# Fitting a minibinder to the strands of an archaeal WD40 repeat protein

A site built from β-strands poses a double chemical problem. Its exposed backbone needs hydrogen-bond partners in the proper register, while the side chains above and below need neighbours of suitable shape and polarity. Here the target was an archaeal WD40 repeat domain-containing protein, with largely nonpolar strands bordered by charged residues, and the binder was a 92-residue miniprotein. All structures and binding outcomes described here were computed, and none was measured at the bench.

Target sequence: MILSAGYVVALDDGMISWRPNFGRRNNYRMQYPASVLLGMKGPTGSCESIVIGDVKGNVIRLSLPRLELLDAYETSNTVVRSLCRVSSTSDKILVGNETGDVWLVGRDVPNEVVMLFKHEDSITSIRTIDNQIIIQSGWSKFTYDWEGLIISNTNKNDIFEDKIRQRSNRRSRLLEMKSERYTHGNILDMPIIS

Starting binder: SLRELARAEFRERRDRVRRFLRRQRERGDDDDDDDGESFRFPPVDIGGKRVPTFQIVMFGAEDEEEEERQLDRIQRDYERRVVRRARQLERQ

Backbone model:
């Protein structure tokens, strides 16, 4: 199915509304207000669902355009602050919350919900690259493996300088940069089953 | 009026919303530079009340004209929501 142009709005009272350019609006009422949203693209490249974290640690997935409940997961009773899809072909989601917990949720995750590890401070964003989990917390960026071992950390100024360096070197160093640091673990096969 | 205040609050952020919509239209695989899957409007103070706002996730504008129409629609939704919530909070 190809989704028509539009947008999803999350309102402060827990209402989720699909608002297409043309056609019928659809609504879904969450029990608690949403704190973070993530659009999920399907195999065709069209956004086919949306994942929503709320202020009480719930993570749900709703279909588009109908906003029908597809999945629901409970992490901890704490504000969800970040959602990150593990890969473009996976429905597994990394979840970061205000107390630093890092969760993995998904239909193919053991018991659908697994706490991976705990970062000691609030998580503002989670990303994944090269089988590593990158967490922004305060003014610092932390890189973890999937078992929760810290590989590195940097502050805001180091992150800015590192970004500039990466952009200037990216096209000439793509092979060397990733494979040498992080190739000897089994993390490539686990837990994401990529 | 409440509507005029809401409009002024949106105007302060209109360029940021436009840039967000453009990024969503032009989105490639930039892994480090894009931190937002959604755009969040902060709470606003209107008439001594802190009025919560809303977040959006955008899909599928094909060109700049559609982008501007979406921006106008988002503005109308924003203004309606802020006015509605301000009135609800006033009754409480």
């Amino acid at each position: 199915m190809i989704l028509s142009a539009g947008y999803v709005v999350a309102l402060d009272d827990g209402m989720i509304s699909w608002r297409p350019n043309f056609g019928r609006r659809n609504n879904y009422r969450m029990q608690y207000p949403a704190s973070v949203l993530l659009g999920m693209k399907g195999p065709t490249g069209s956004c086919e669902s949306i994942v929503i974290g709320d202020v009480k640690g719930n993570v749900i997935r709703l279909s588009l355009p109908r906003l029908e409940l597809l999945d629901a997961y409970e992490t901890s009773n704490t504000v969800v602050r970040s959602l990150c899809r593990v890969s473009s072909t996976s429905d597994k989601i990394l979840v970061g919350n205000e107390t630093g917990d890092v969760w993995l949720v998904g239909r193919d995750v053991p018991n659908e919900v697994v706490m991976l590890f705990k970062h000691e401070d609030s998580i503002t964003s989670i990303r994944t690259i090269d089988n590593q989990i990158i967490i922004q917390s305060g003014w610092s960026k932390f890189t973890y493996d999937w078992e929760g071992l810290i590989i590195s950390n940097t502050n805001k100024n180091d992150i800015f300088e590192d970004k500039i360096r990466q952009r200037s070197n990216r096209r000439s160093r793509l092979l060397e940069m990733k494979s040498e640091r992080y190739t000897h673990g089994n993390i490539l096969d686990m837990p994401i089953i990529s | 009026s409440l509507r005029e205040l809401a409009r002024a609050e949106f105007r302060e952020r209109r360029d940021r919303v436009r840039r967000f919509l453009r990024r969503q239209r032009e989105r490639g695989d930039d892994d480090d530079d894009d931190d937002g899957e959604s755009f969040r409007f902060p709470p606003v103070d209107i008439g001594g009340k802190r009025v919560p706002t809303f977040q959006i996730v955008m899909f599928g504008a094909e060109d700049e004209e559609e982008e501007e129409r979406q921006l106008d629609r988002i503005q109308r939704d924003y203004e309606r929501r802020v006015v509605r919530r301000a009135r609800q909070l006033e009754r409480q």

In the starting model, binder residues 54 to 59 ran alongside target residues 6 to 11, and the binder's second helix lay across target Tyr7 and Leu11. Each candidate was made from the incumbent, the best design so far, and compared with it. Below, target residues are labelled as such, and all others belong to the binder.

## D32A and S38M

Loop residue Asp32 had no steady partner, and Ser38, in the first strand, only grazed target Leu37. The candidate underperformed in silico. Ala32 brushed target Ser88 and Met38 packed against target Leu37, but the binder shifted and Met58 left target Tyr7. That rearrangement may have cost more than the added packing supplied.

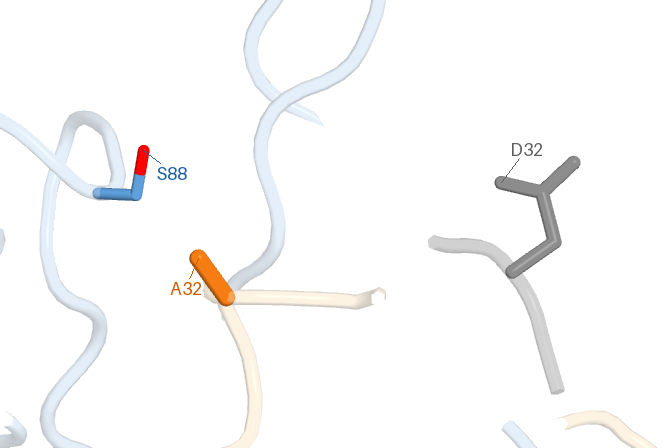
D32A near target Ser88, with the old side chain gray, the new one orange and the target blue. These views use one predicted model apiece and draw its polar contacts as dashes; only those that persist from model to model count as bonds in the text.

## Q55H and I74E

Gln55, in the fourth strand, hydrogen-bonded to the backbone of target Ala10 and Ala34, while Ile74, in the second helix, rested on target Tyr7. Predicted binding was reduced. His55 kept the strand pairing but lost the bond to target Ala34. Glu74 gained a hydrogen bond to target Tyr7 and a salt bridge to target Arg19, yet Asp77 lost its own bond to that tyrosine, suggesting that the new polar contacts partly displaced existing ones.

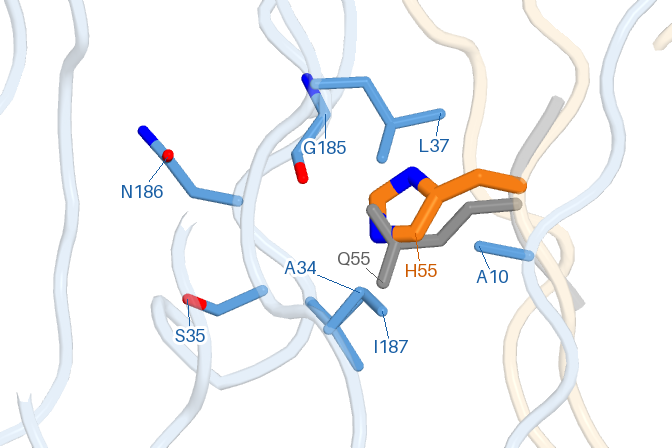
Q55H with target Ala10, Ala34, Ser35 and Leu37.

## D32E and E37L

Asp32 lacked a lasting contact, whereas Glu37, in the first strand, lay against target Leu38. This pair underperformed the incumbent in silico. Neither new side chain found a steady partner, and Met58 again slipped from target Tyr7. Leucine apparently added nonpolar surface without burying it against the target.

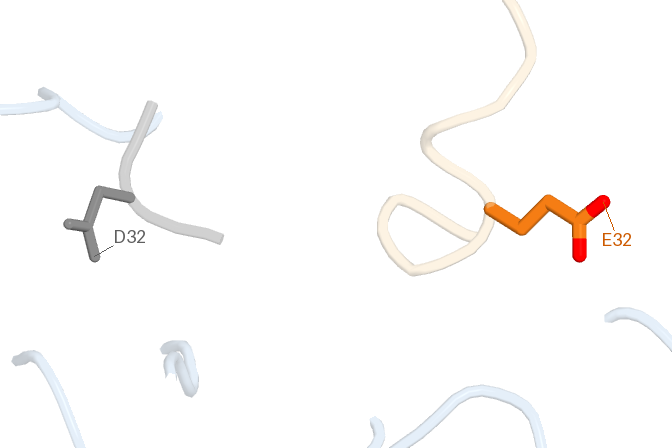
D32E, with no target residue near enough to be drawn.

## F54I and F59P

Phe54, in the fourth strand, covered target Val9 and Leu11. Loop residue Phe59 paired with the backbone of target Gly6 and nestled among target Val8, Trp18, Cys47 and Leu64. Predicted binding was essentially unchanged, so the incumbent stayed. Ile54 retained target Val9, and Pro59, which has no backbone NH to donate, retained only target Trp18 and Cys47. New contacts between Ser38 and target Leu37 may have compensated.

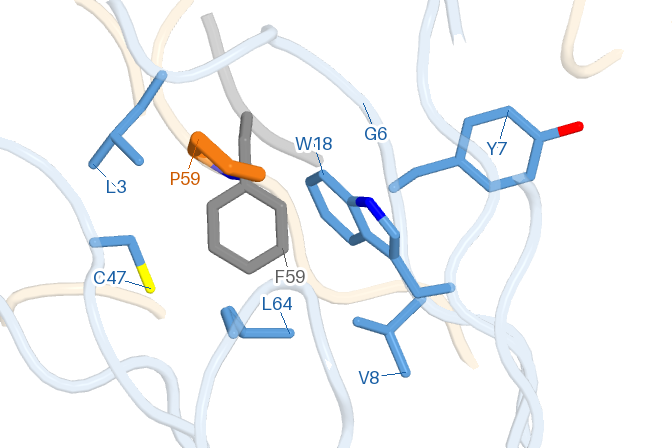
F59P among target Gly6, Val8, Trp18, Cys47 and Leu64.

## E37T and I74R

Glu37 leaned on target Leu38, and Ile74 on target Tyr7. With both replaced, predicted binding was greatly reduced. The complex could not be modelled reliably, leaving no new contacts to interpret. Repulsion between Arg74 and target Arg19 was conceivable, but the loss could not be assigned to either replacement.

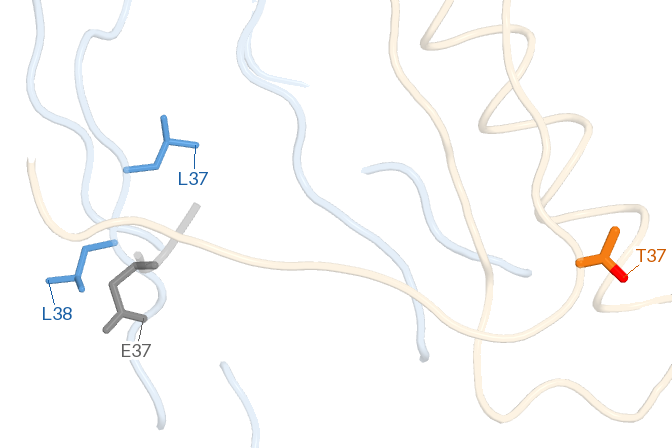
E37T laid onto the earlier pose, beside target Leu37 and Leu38.

## M58D and R81Q

Loop residue Met58 lay over target Gly6 and Tyr7. Arg81, in the second helix, touched target Leu11 and formed salt bridges with target Asp12 and Asp13. The candidate roughly matched the incumbent in silico and was not kept. Asp58 made only glancing contact, and Gln81 kept the packing without the bridges. Arg84 reached target Asp13 instead, perhaps softening the loss.

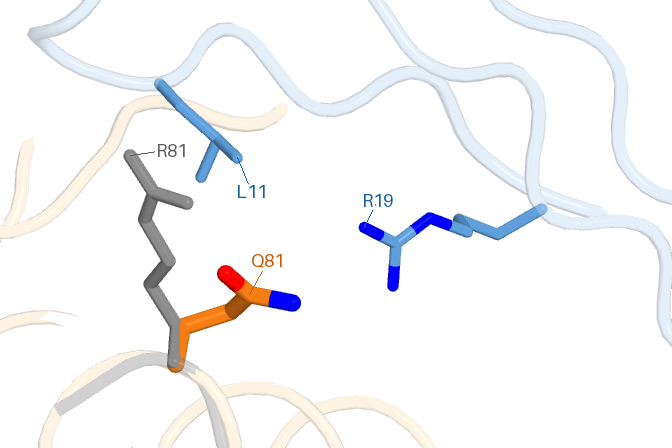
R81Q with target Leu11 and Arg19.

## F54L and F59R

Phe54 spanned target Val9 and Leu11, and Phe59 occupied the nonpolar patch around target Trp18. These replacements reduced predicted binding. Leu54 reached only target Val9. Arg59 stayed against target Trp18 and hydrogen-bonded to the backbone of target Cys47, but gave up target Val8 and Leu64. Since the proline candidate had tolerated similar packing losses, a charge in this greasy patch was a plausible cause.

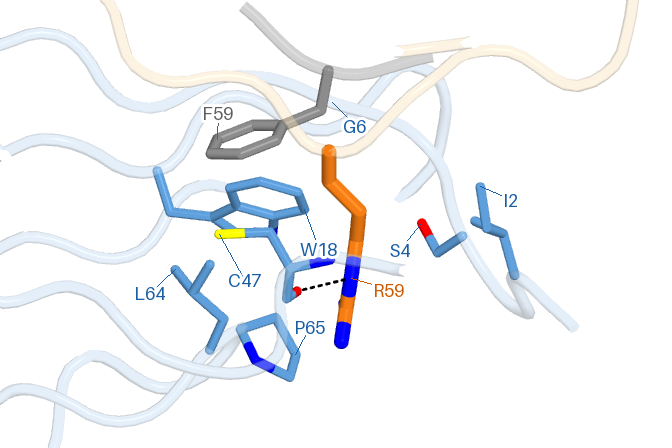
F59R near target Gly6, Trp18, Cys47 and Leu64.

## E37K and V57G

Glu37 touched target Leu38, while Val57, in the fourth strand, paired with target Val8 and packed against target Leu37 and Ile50. Predicted binding held about level, and the incumbent remained. Lys37 skimmed target Leu37, and Gly57 kept only the backbone hydrogen bond. That bond, together with new packing by Ser38 on target Leu37, may have been enough.

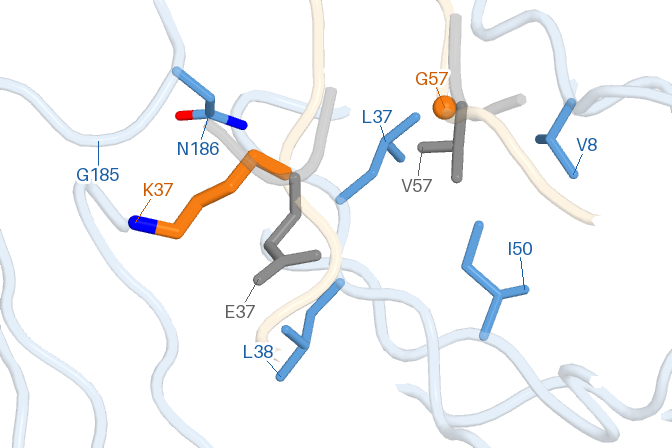
V57G and E37K with target Val8, Leu37, Leu38 and Ile50.

## D77L and R81L

On the second helix, Asp77 hydrogen-bonded to target Tyr7 and formed a salt bridge with target Arg19, while Arg81 paired with target Asp12 and Asp13. In silico, the double replacement underperformed. Leu77 settled on target Val9 and Leu81 on target Leu11, but this packing apparently did not repay the removal of polar contacts at both positions.

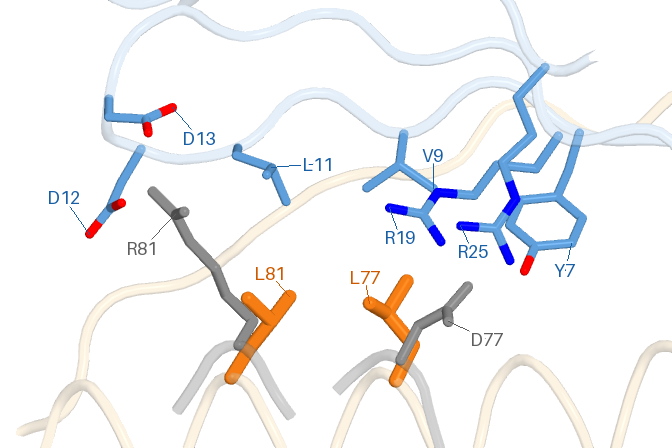
D77L and R81L facing target Tyr7, Val9, Leu11, Asp12, Asp13 and Arg19.

## G36F and E90R

Neither Gly36, in the first strand, nor Glu90, near the end of the second helix, had a steady target contact. The candidate outperformed the incumbent in silico by a wide margin, and both replacements were carried forward.

Phe36 formed a backbone hydrogen bond with target Gly39 and packed against target Gly39, Lys41 and Cys47, while Ser38 settled onto target Leu37. Arg90 stayed unengaged. Phenylalanine favors strand geometry more than glycine does and offers a broad ring to bury, so it was the likelier contributor, although it was never tested alone.

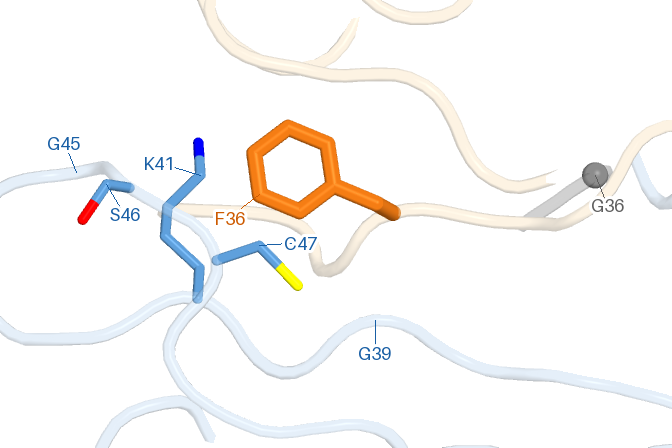
G36F with target Gly39, Lys41, Gly45, Ser46 and Cys47.

## Q70F and D77E

In the new incumbent's second helix, Gln70 hydrogen-bonded to the backbone of target Gly6, and Asp77 still engaged target Tyr7 and Arg19. Predicted binding was reduced. Phe70 spread over target Ala5, Gly6, Tyr7 and Asn21, while Glu77 kept only the salt bridge. The lost hydrogen bonds may have outweighed the extra packing.

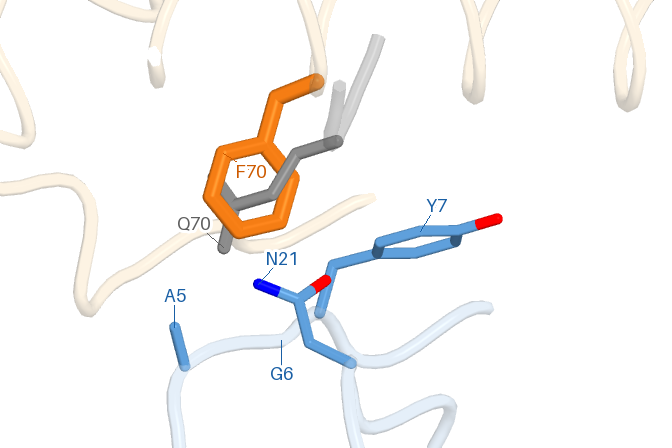
Q70F against target Ala5, Gly6, Tyr7 and Asn21.

## R27K and F54S

Arg27, in the first helix, just reached target Arg127, and Phe54 covered target Val9 and Leu11. The resulting design underperformed in silico. Lys27 made a backbone hydrogen bond to target Lys41, but Ser54 merely brushed target Ala10 and Leu11. Serine was probably too small and polar to cover that surface.

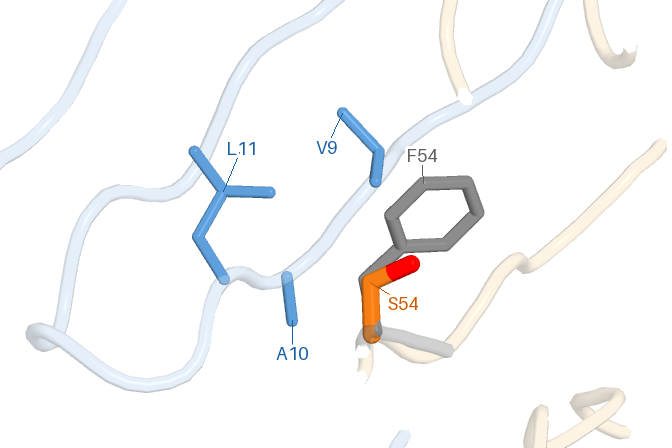
F54S beside target Val9, Ala10 and Leu11.

## F20Y and R23P

Phe20 and Arg23, both in the first helix, lightly touched target Leu188. Predicted binding was sharply reduced. Neither Tyr20 nor Pro23 held a target contact, but such faint losses hardly explained the result. Proline interrupts helical hydrogen bonding, so damage to the binder's own fold was a reasonable suspicion.

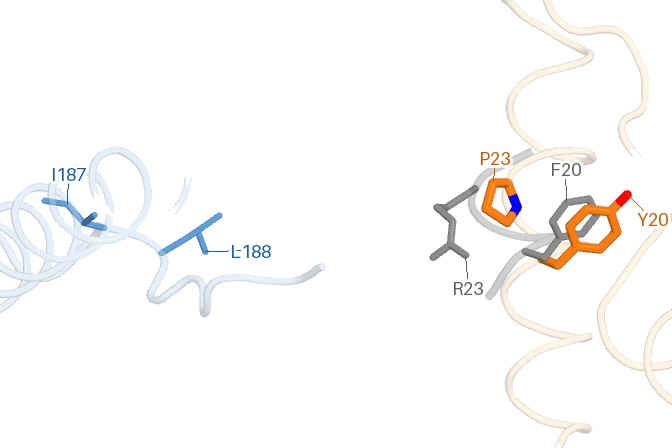
R23P and F20Y near target Ile187 and Leu188.

## E37R and R73K

In this incumbent, Glu37 formed a salt bridge with target Arg127, and Arg73, in the second helix, both packed against and hydrogen-bonded to target Asn21. The candidate underperformed severely in silico. Arg37 placed a positive charge beside target Arg127, and Lys73 made only a hydrogen bond to the backbone of target Asn21. Turning attraction into repulsion probably hurt. The earlier E37K candidate had held level, but its parent had no such bridge to lose.

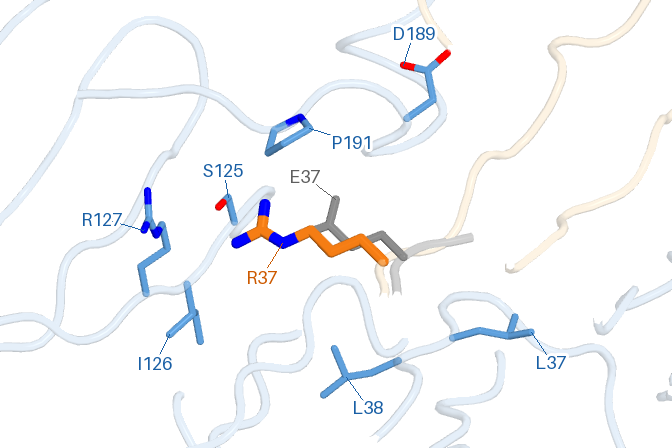
E37R with target Leu37, Leu38, Arg127 and Asp189.

## F20Y and D77I

Phe20 grazed target Leu188, while Asp77 made its polar contacts with target Tyr7 and Arg19. Predicted binding was improved, and this candidate became the incumbent.

Tyr20 had no steady partner. Ile77 packed against target Tyr7, as Ile56 now did too, and Asp32 gained a salt bridge to target Lys41, although Phe59 lost target Gly6 and Leu64. Better burial of the target's tyrosine may have driven the gain, but neither replacement was isolated. Unlike the earlier D77L candidate, this one retained Arg81. The result also pointed to proline as the likelier problem when F20Y had accompanied R23P.

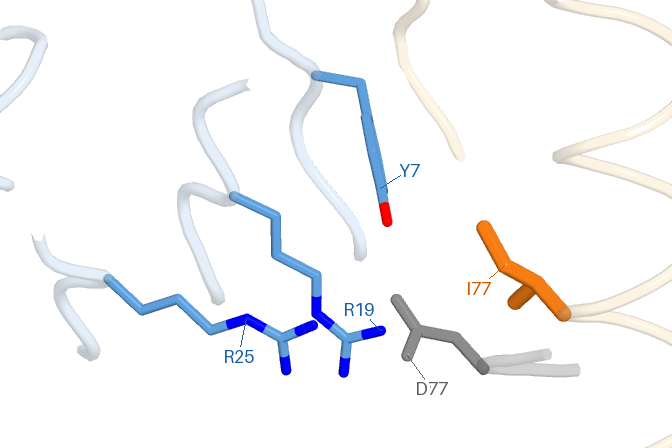
D77I with target Tyr7, Arg19 and Arg25.

## D35E and R73E

Loop residue Asp35 lay against target Leu38 and Met40, hydrogen-bonded to the backbone of target Lys41 and formed a salt bridge with target Arg85. Arg73 contacted target Tyr7 and Asn21. A large reduction in predicted binding followed. Glu35 lost the salt bridge, and the loop's contacts rearranged, breaking the link between Asp32 and target Lys41. Glu73 engaged target Tyr7 and Arg25 but left target Asn21. The longer acid at position 35 may have fitted poorly despite its identical charge.

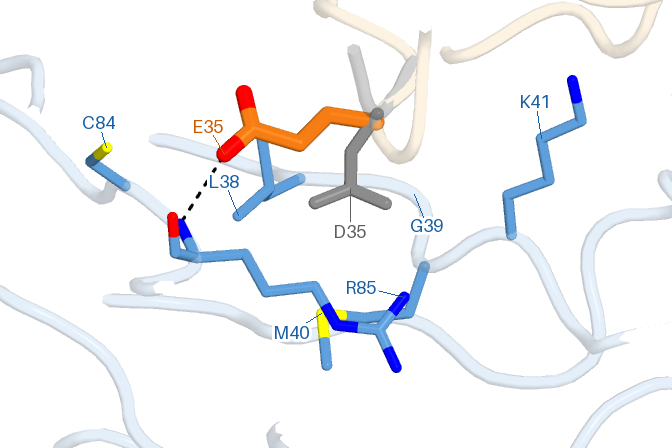
D35E among target Leu38, Met40, Lys41 and Arg85.

## M58N and R73E

Met58 and Arg73 both rested on target Tyr7, with the arginine also bonding to target Asn21. This combination underperformed in silico. Asn58 kept the tyrosine contact and Glu73 formed salt bridges with target Arg19 and Arg25, while Arg27 and Asp34 lost their backbone bonds to target Lys41. The local contacts did not explain the decline. Both R73E candidates fell behind, which cast suspicion on that replacement without isolating it.

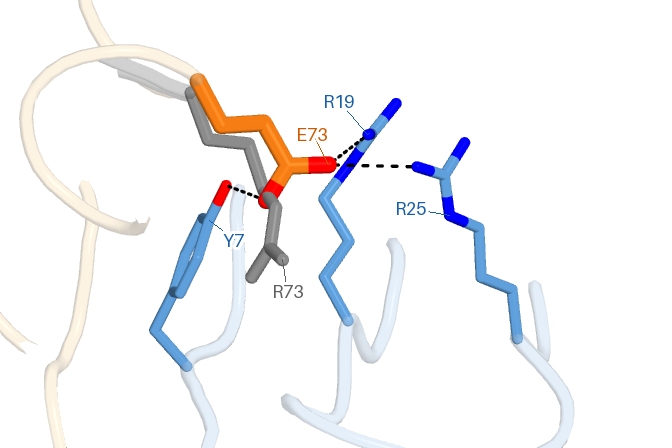
R73E with target Tyr7, Arg19 and Arg25.

## The design with F20Y, G36F, D77I and E90R

The best design carried these four replacements. It far outperformed the starting binder in silico, and its interface was predicted with confidence.

Final binder: SLRELARAEFRERRDRVRRYLRRQRERGDDDDDDDFESFRFPPVDIGGKRVPTFQIVMFGAEDEEEEERQLDRIQRIYERRVVRRARQLRRQ

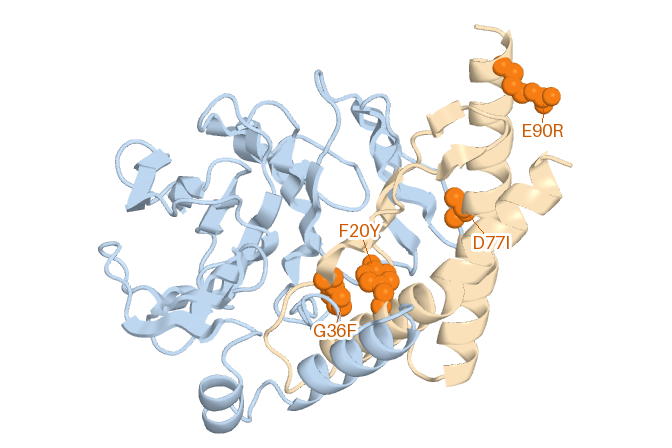
The final complex, with the target pale blue, the binder pale orange and the replaced side chains as orange spheres.

## What this target wants from a binder

The predictions favored backbone pairing along two target strands: Gln55 and Val57 with target Ala10 and Val8, and Phe36 with target Gly39. Around that framework they favored nonpolar cover, with an aromatic ring at binder position 36, hydrophobic side chains at 54 and 59, and isoleucines at 56 and 77 against target Tyr7. Smaller residues at 54, 57 and 59 were tolerated in some combinations.

At the rim, the preferred design placed Asp32 by target Lys41, the short Asp35 by target Arg85, Arg73 by target Asn21, and the binder's Arg81 and Arg85 by target Asp12.

Because replacements came in pairs, the warnings remained inferences. The models argued against proline in the first helix, serine at 54, charge at 59 or 74, glutamate at 73, a positive charge beside target Arg127, and stripping the polar contacts from 77 and 81 together. A new salt bridge did not by itself ensure better predicted binding.